# A nanobody against a Desulfovibrio helix-turn-helix protein

The nanobody covers a largely helical surface on a helix-turn-helix protein from Desulfovibrio, where hydrophobic side chains lie among acidic and basic ones. Every structure and outcome here is computed, and none rests on a binding measurement.

Target sequence: MAEKRNKSDAFGTVLRIYRQERNLMQEQLSERVDVVRSFICTLESGKKQPSLDMVFRLAAALGVKPGELVDAVAARLAK

Starting nanobody: QVQLQESGGGLVQPGGSLRLSCAASGTPVSLMIVGWYRQAPGKERELVASILMYDRIKYAESVEGRFTISRDNVKNTLYLQMNSLKPEDTAMYYCRDFLDDSWGQGTQVTVSS

Predicted starting complex, target first:
Amino acid sequence: MAEKRNKSDAFGTVLRIYRQERNLMQEQLSERVDVVRSFICTLESGKKQPSLDMVFRLAAALGVKPGELVDAVAARLAK
Amino acid sequence: QVQLQESGGGLVQPGGSLRLSCAASGTPVSLMIVGWYRQAPGKERELVASILMYDRIKYAESVEGRFTISRDNVKNTLYLQMNSLKPEDTAMYYCRDFLDDSWGQGTQVTVSS
Repeated sequence: MAEKRNKSDAFGTVLRIYRQERNLMQEQLSERVDVVRSFICTLESGKKQPSLDMVFRLAAALGVKPGELVDAVAARLAK
Repeated sequence: QVQLQESGGGLVQPGGSLRLSCAASGTPVSLMIVGWYRQAPGKERELVASILMYDRIKYAESVEGRFTISRDNVKNTLYLQMNSLKPEDTAMYYCRDFLDDSWGQGTQVTVSS
């Protein structure tokens, strides 16, 4: 439970950073991955753990390789 | 917790150059997602430049072509090379670790004749 929460919090942090770097609003990102805006908000707040499929889709929408997002999550967790 | 300390600010004439440094401790700078922000009097803090994973770099439009962000893994230091400085660049400059949401105390840059 706590370990899943830590990874979800880390992913949420990374997702927000990468979305903002792209100058994308949460709604714009949600449209790119065919989800509602509130789902992006839930991911960024760390309240849900994304599926592997969702990680790949988000990476594509952000124009990065999935490994870049995962490595950023790992860097957050190493702190 | 990551500790960040900026230096290198000062007074410079228009057209001049400065290099800002941000010494990091507690985490290798090569593993950080980092950036520089600035805040001019009466304005909100704005992103100037960032380095994300795999050296993905972004600049604010107002500084692109004039500023260069980089890091030195040996010295564990983030740099901002500022060239062709304008009065509009006058601000307090801060470095930030995005993943930890840690900020330095800032270094003042003043561009004036």

Numbering is sequential along each chain, rather than following an antibody scheme. At the start, the binder's CDR2 lies against target residues Y18 and E21 to N23, and reaches across to V64, G67, E68, D71 and A72. Its CDR3 meets target residues I17, A75, R76 and K79. Each design is built from the running best and compared with it.

## Design 1

Changing Y to I at position 54 and D to S at position 100 gives a design that scores far below the start. Binder Y54 lay against target G67, E68 and D71, hydrogen-bonding to D71, while binder D100 touched target K79. Isoleucine cannot make that side-chain bond, but with no reliable pose, neither change can be singled out.

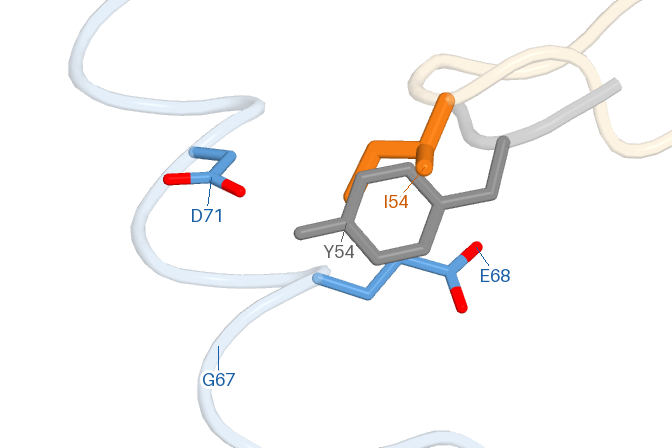
Y to I at position 54 near target G67, E68 and D71, with the old side chain gray, the new one orange and target residues blue. In every panel, a dashed line is a polar contact in that particular model; only those that persist from model to model count as bonds in the text.

## Design 2

With F to K at position 98, in CDR3, predicted binding is stronger. Lysine keeps phenylalanine's contact with target I17 and adds a salt bridge to target E21, so its hydrocarbon stem and charged tip both seem useful. Binder T27 and L31 also gain hydrogen bonds to target K79. This becomes the running best.

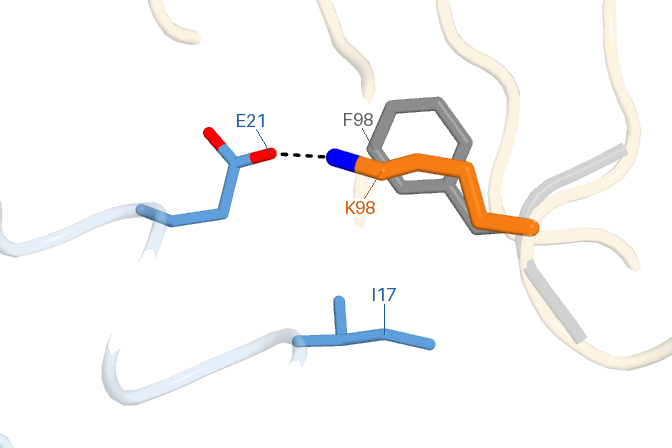
F to K at position 98, with target I17 and E21.

## Design 3

M to K at position 53, in CDR2, is expected to reduce affinity sharply, and yields no dependable pose. Methionine rested against target E68 and A72, its backbone hydrogen-bonded to target Y18. Despite the nearby acids, this spot may be too enclosed for a charged tip.

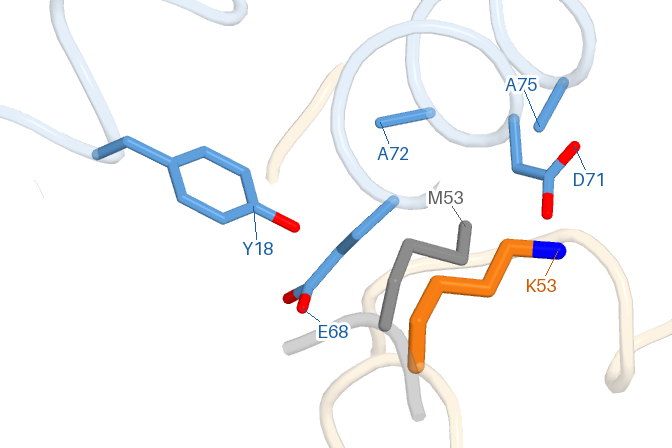
M to K at position 53, with target Y18, E68, D71, A72 and A75.

## Design 4

L to V at position 52, together with D to L at position 100, ranks much lower. Binder L52 touched target Y18 and E21, and binder D100 touched target K79. Valine shortens the first side chain and leucine removes the second's charge. Either could matter, as the model cannot place this binder with confidence.

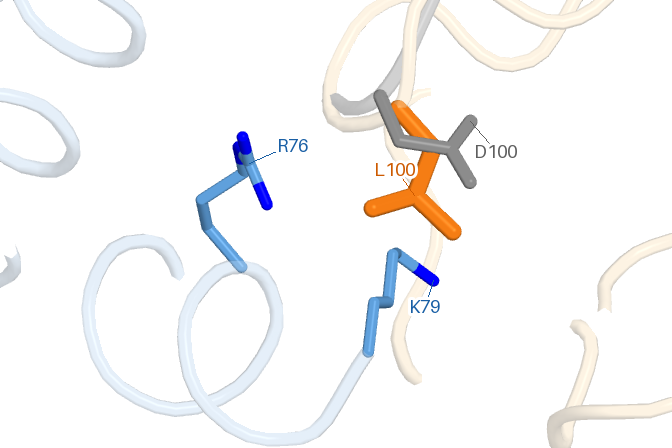
D to L at position 100, laid onto the earlier design's pose, with target R76 and K79.

## Design 5

Combining S to A at position 50 with Y to R at position 54 makes predicted binding far weaker. In the running best, binder S50 hydrogen-bonds to target E21, and binder Y54 to target D71. Alanine lacks the hydroxyl and arginine the aromatic ring, but the pose is too uncertain to show which loss counts.

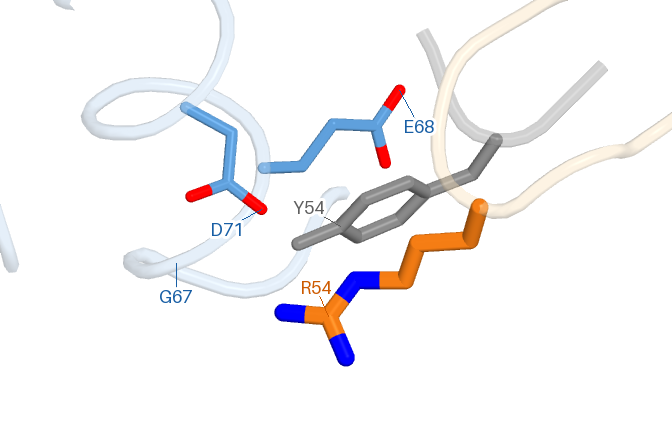
Y to R at position 54, with target G67, E68 and D71.

## Design 6

L to I at position 52 scores far below the running best, again without a trustworthy pose. Isoleucine matches leucine in size but branches closer to the backbone. The fit against target Y18 and E21 therefore seems to depend on shape as well as hydrophobicity.

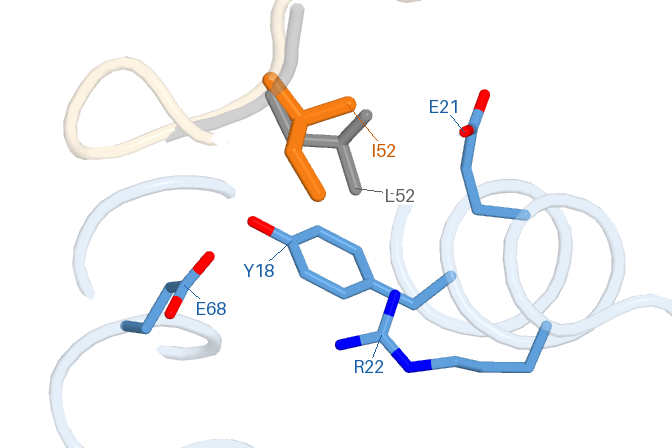
L to I at position 52, with target Y18, E21, R22 and E68.

## Design 7

This design changes Y to S at position 54 and K to M at position 98, and it ranks lower. Serine hydrogen-bonds to target E68 but gives up tyrosine's contacts with G67 and D71. Methionine still touches target I17, without the salt bridge to E21. Binder M53 also loses its backbone bond to target Y18, so several losses could contribute.

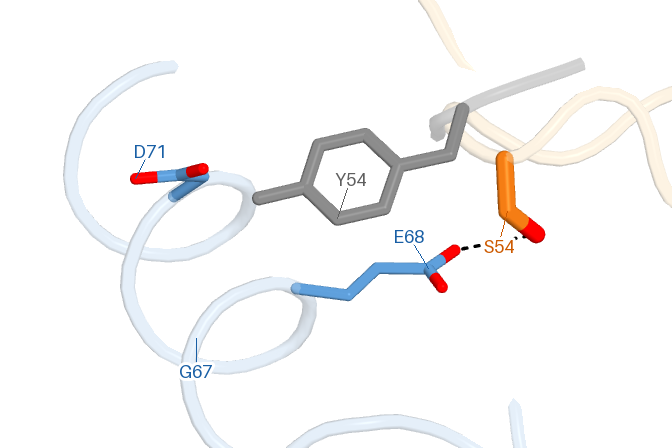
Y to S at position 54, with target G67, E68 and D71.

## Design 8

M to L at position 32, in CDR1, and K to L at position 98 are together expected to enhance affinity. Either side chain at position 32 only grazes target K79. Binder L98 keeps the contact with target I17, while the bridge to E21 and the CDR1 hydrogen bonds to K79 disappear. Binder L52 now reaches I17 too, and binder M53 touches target D71.

Better hydrophobic packing around I17 may outweigh the lost polar contacts, though the credit belongs to the pair. The running best now carries L32 and L98.

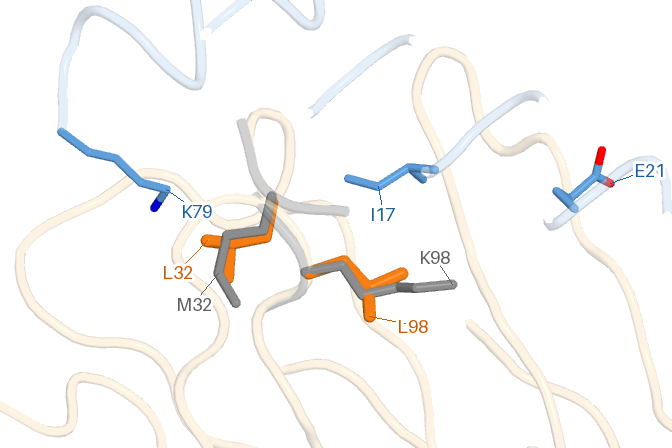
K to L at position 98 and M to L at position 32, with target I17, E21 and K79.

## Design 9

Predicted binding is much weaker with L to I at position 99. Leucine lay against target A75, R76 and K79, with a backbone hydrogen bond to R76. Isoleucine touches T13 and R76 and lacks that bond. Binder D100 trades its K79 contact for a salt bridge to target R76, which apparently does not compensate.

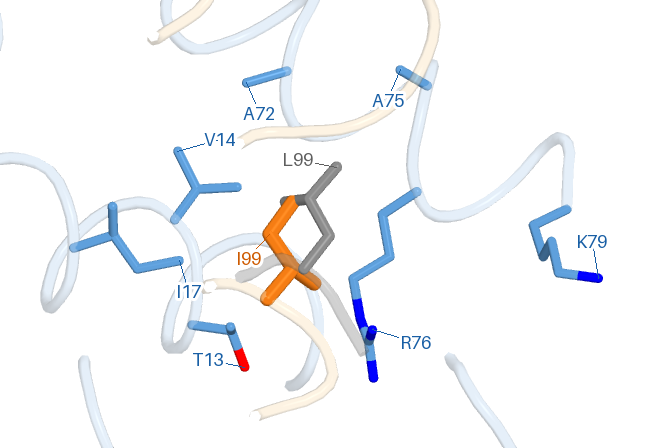
L to I at position 99, with target residues including T13, A75, R76 and K79.

## Design 10

S to V at position 50 ranks far lower. Both side chains merely brush target E21, but binder L52 loses target I17 and binder K58 loses its hydrogen bond to the E21 backbone. Valine may disturb how the neighbouring CDR2 residues sit.

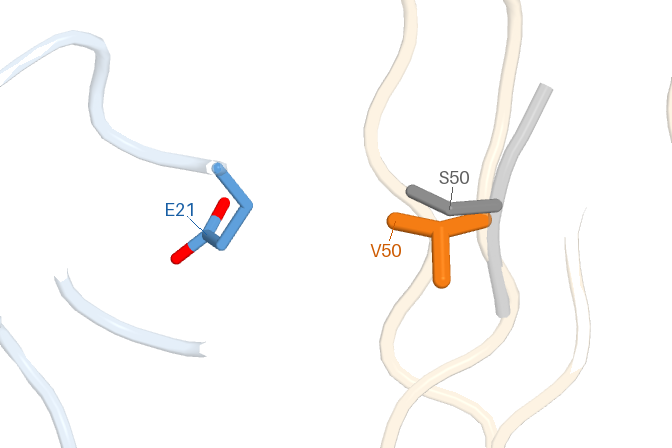
S to V at position 50, with target E21.

## Design 11

Changing R to Q at position 56 and K to F at position 58 is expected to reduce affinity greatly. Glutamine replaces an unfavorable approach to target R22 with a hydrogen bond, but loses arginine's salt bridge to target E68 and contact with V64. Phenylalanine cannot make lysine's hydrogen bonds to target N23 and the E21 backbone. These losses probably outweigh the relief, though the two changes are not separated.

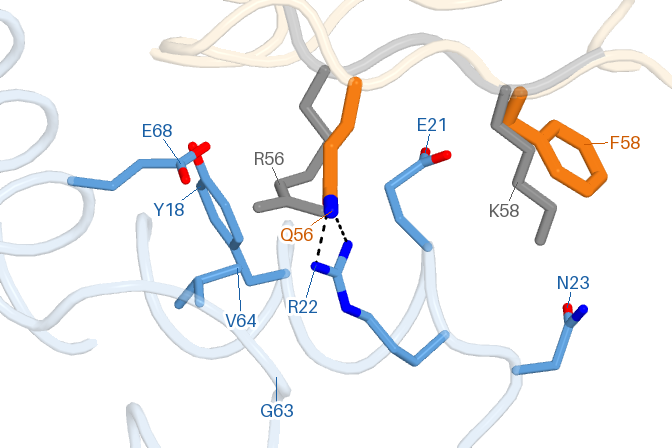
R to Q at position 56 and K to F at position 58, with target residues including E21, R22, N23, V64 and E68.

## Design 12

A design with M to T at position 53 and Y to G at position 54 scores far below the running best. The original pair covered target E68, D71 and A72. Shrinking both removes much of that contact surface and may loosen the loop, although no reliable pose shows this.

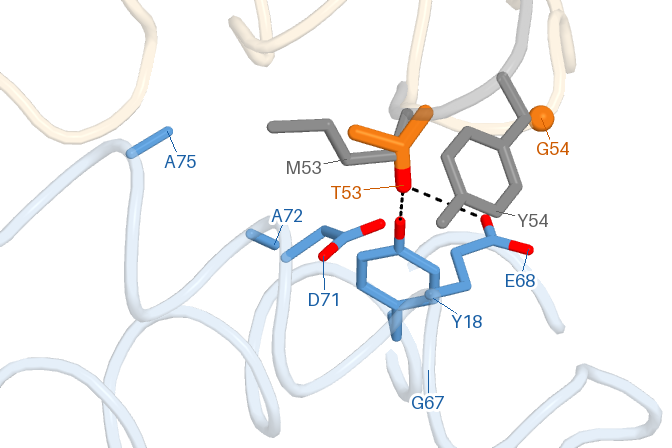
M to T at position 53 and Y to G at position 54, with target Y18, G67, E68, D71, A72 and A75.

## Design 13

L to Y at position 99 ranks much lower. Tyrosine hydrogen-bonds to the backbone of target A72 and still touches R76 and K79. However, the A75 contact and the backbone bond to R76 go, and binder D100 leaves target K79. As with isoleucine, a different shape seems to unseat this part of CDR3.

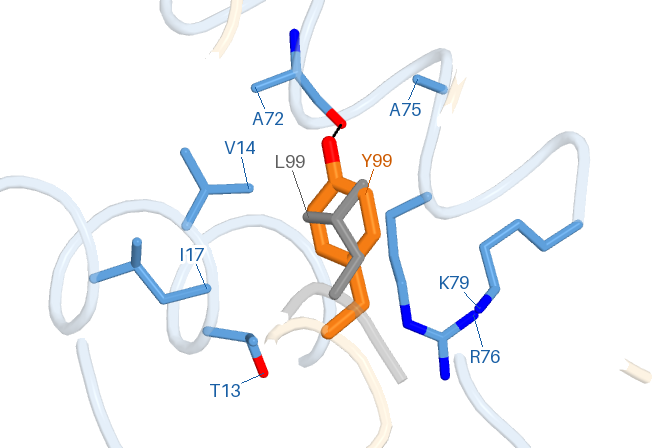
L to Y at position 99, with target residues including A72, A75, R76 and K79.

## Design 14

With Y to E at position 54, predicted binding is weaker. Glutamate still touches target E68, but puts a negative charge beside target D71, where tyrosine made a hydrogen bond. Binder M53 also loses contact with D71. Repulsion and the missing ring may both contribute.

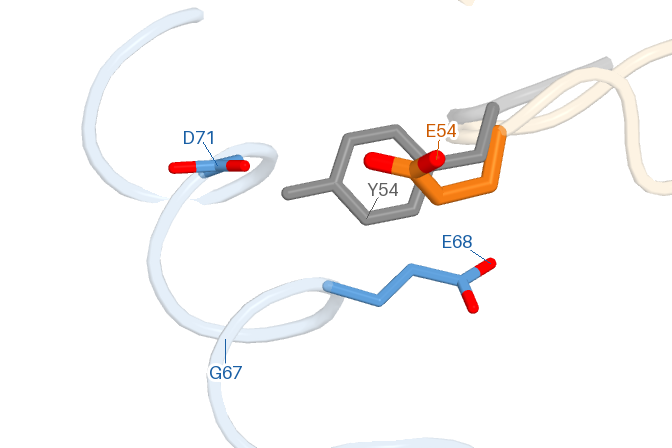
Y to E at position 54, with target G67, E68 and D71.

## Design 15

Y to R at position 54, this time alone, scores far below the running best. Arginine forms a salt bridge to target D71, hydrogen-bonds to the G67 backbone and touches E68. These favorable-looking contacts do not explain the result, but it suggests that opposite charge cannot substitute for tyrosine's ring and hydroxyl.

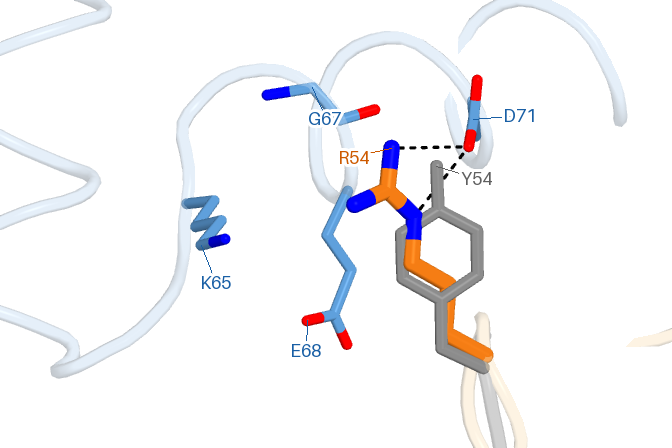
Y to R at position 54, with target K65, G67, E68 and D71.

## Design 16

L to Y at position 52 with Y to K at position 54 is expected to reduce affinity markedly. Tyrosine may crowd the space leucine filled against target I17, Y18 and E21, while lysine removes the ring beside target E68 and D71. The uncertain pose leaves the cause open.

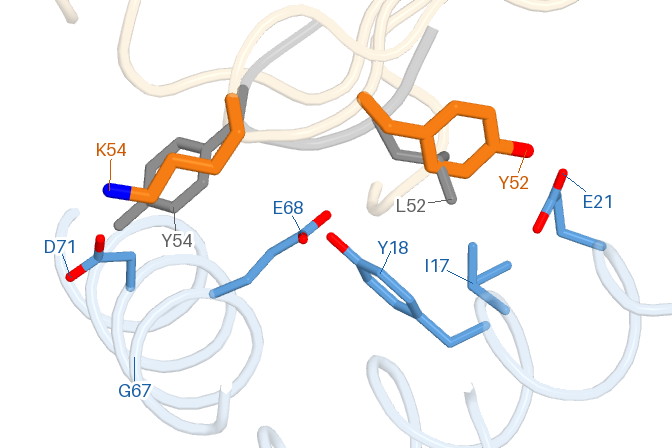
L to Y at position 52 and Y to K at position 54, with target I17, Y18, E21, G67, E68 and D71.

## What this target wants

Design 8 is the overall best. It differs from the start by M to L at position 32 and F to L at position 98, ranks far higher, and has a confidently predicted interface.

Final nanobody: QVQLQESGGGLVQPGGSLRLSCAASGTPVSLLIVGWYRQAPGKERELVASILMYDRIKYAESVEGRFTISRDNVKNTLYLQMNSLKPEDTAMYYCRDLLDDSWGQGTQVTVSS

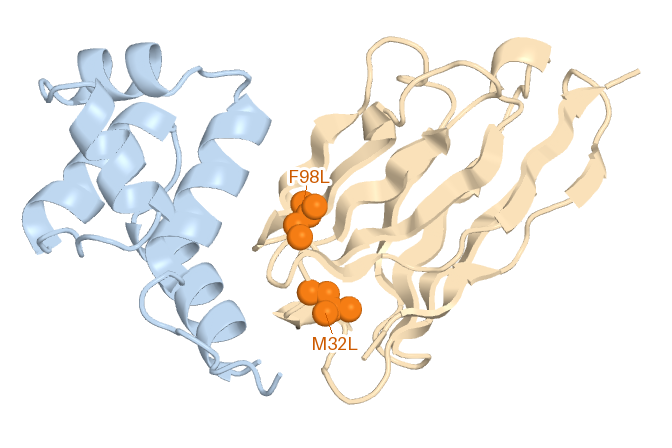
The final complex, with the target pale blue, the binder pale orange and the side chains that differ from the start as orange spheres.

In the binder's CDR2, the predictions favor leucine at position 52 against target I17, Y18 and E21, methionine at 53 against E68, D71 and A72, and tyrosine at 54 bonding to D71. They also favor a small serine at 50 and the basic pair R56 and K58, which engage target E68, E21 and N23.

In CDR3, they favor leucine at 98 against target I17, tested together with leucine at 32, and leucine at 99 along target A75, R76 and K79. Binder D97 and D100 both meet target K79, though neither is tested alone.

The predictions argue against isoleucine at 52 or 99, tyrosine at 99, valine at 50, lysine at 53, and either sign of charge at 54. On this surface, a new salt bridge or hydrogen bond appears worthwhile only if the surrounding fit is preserved.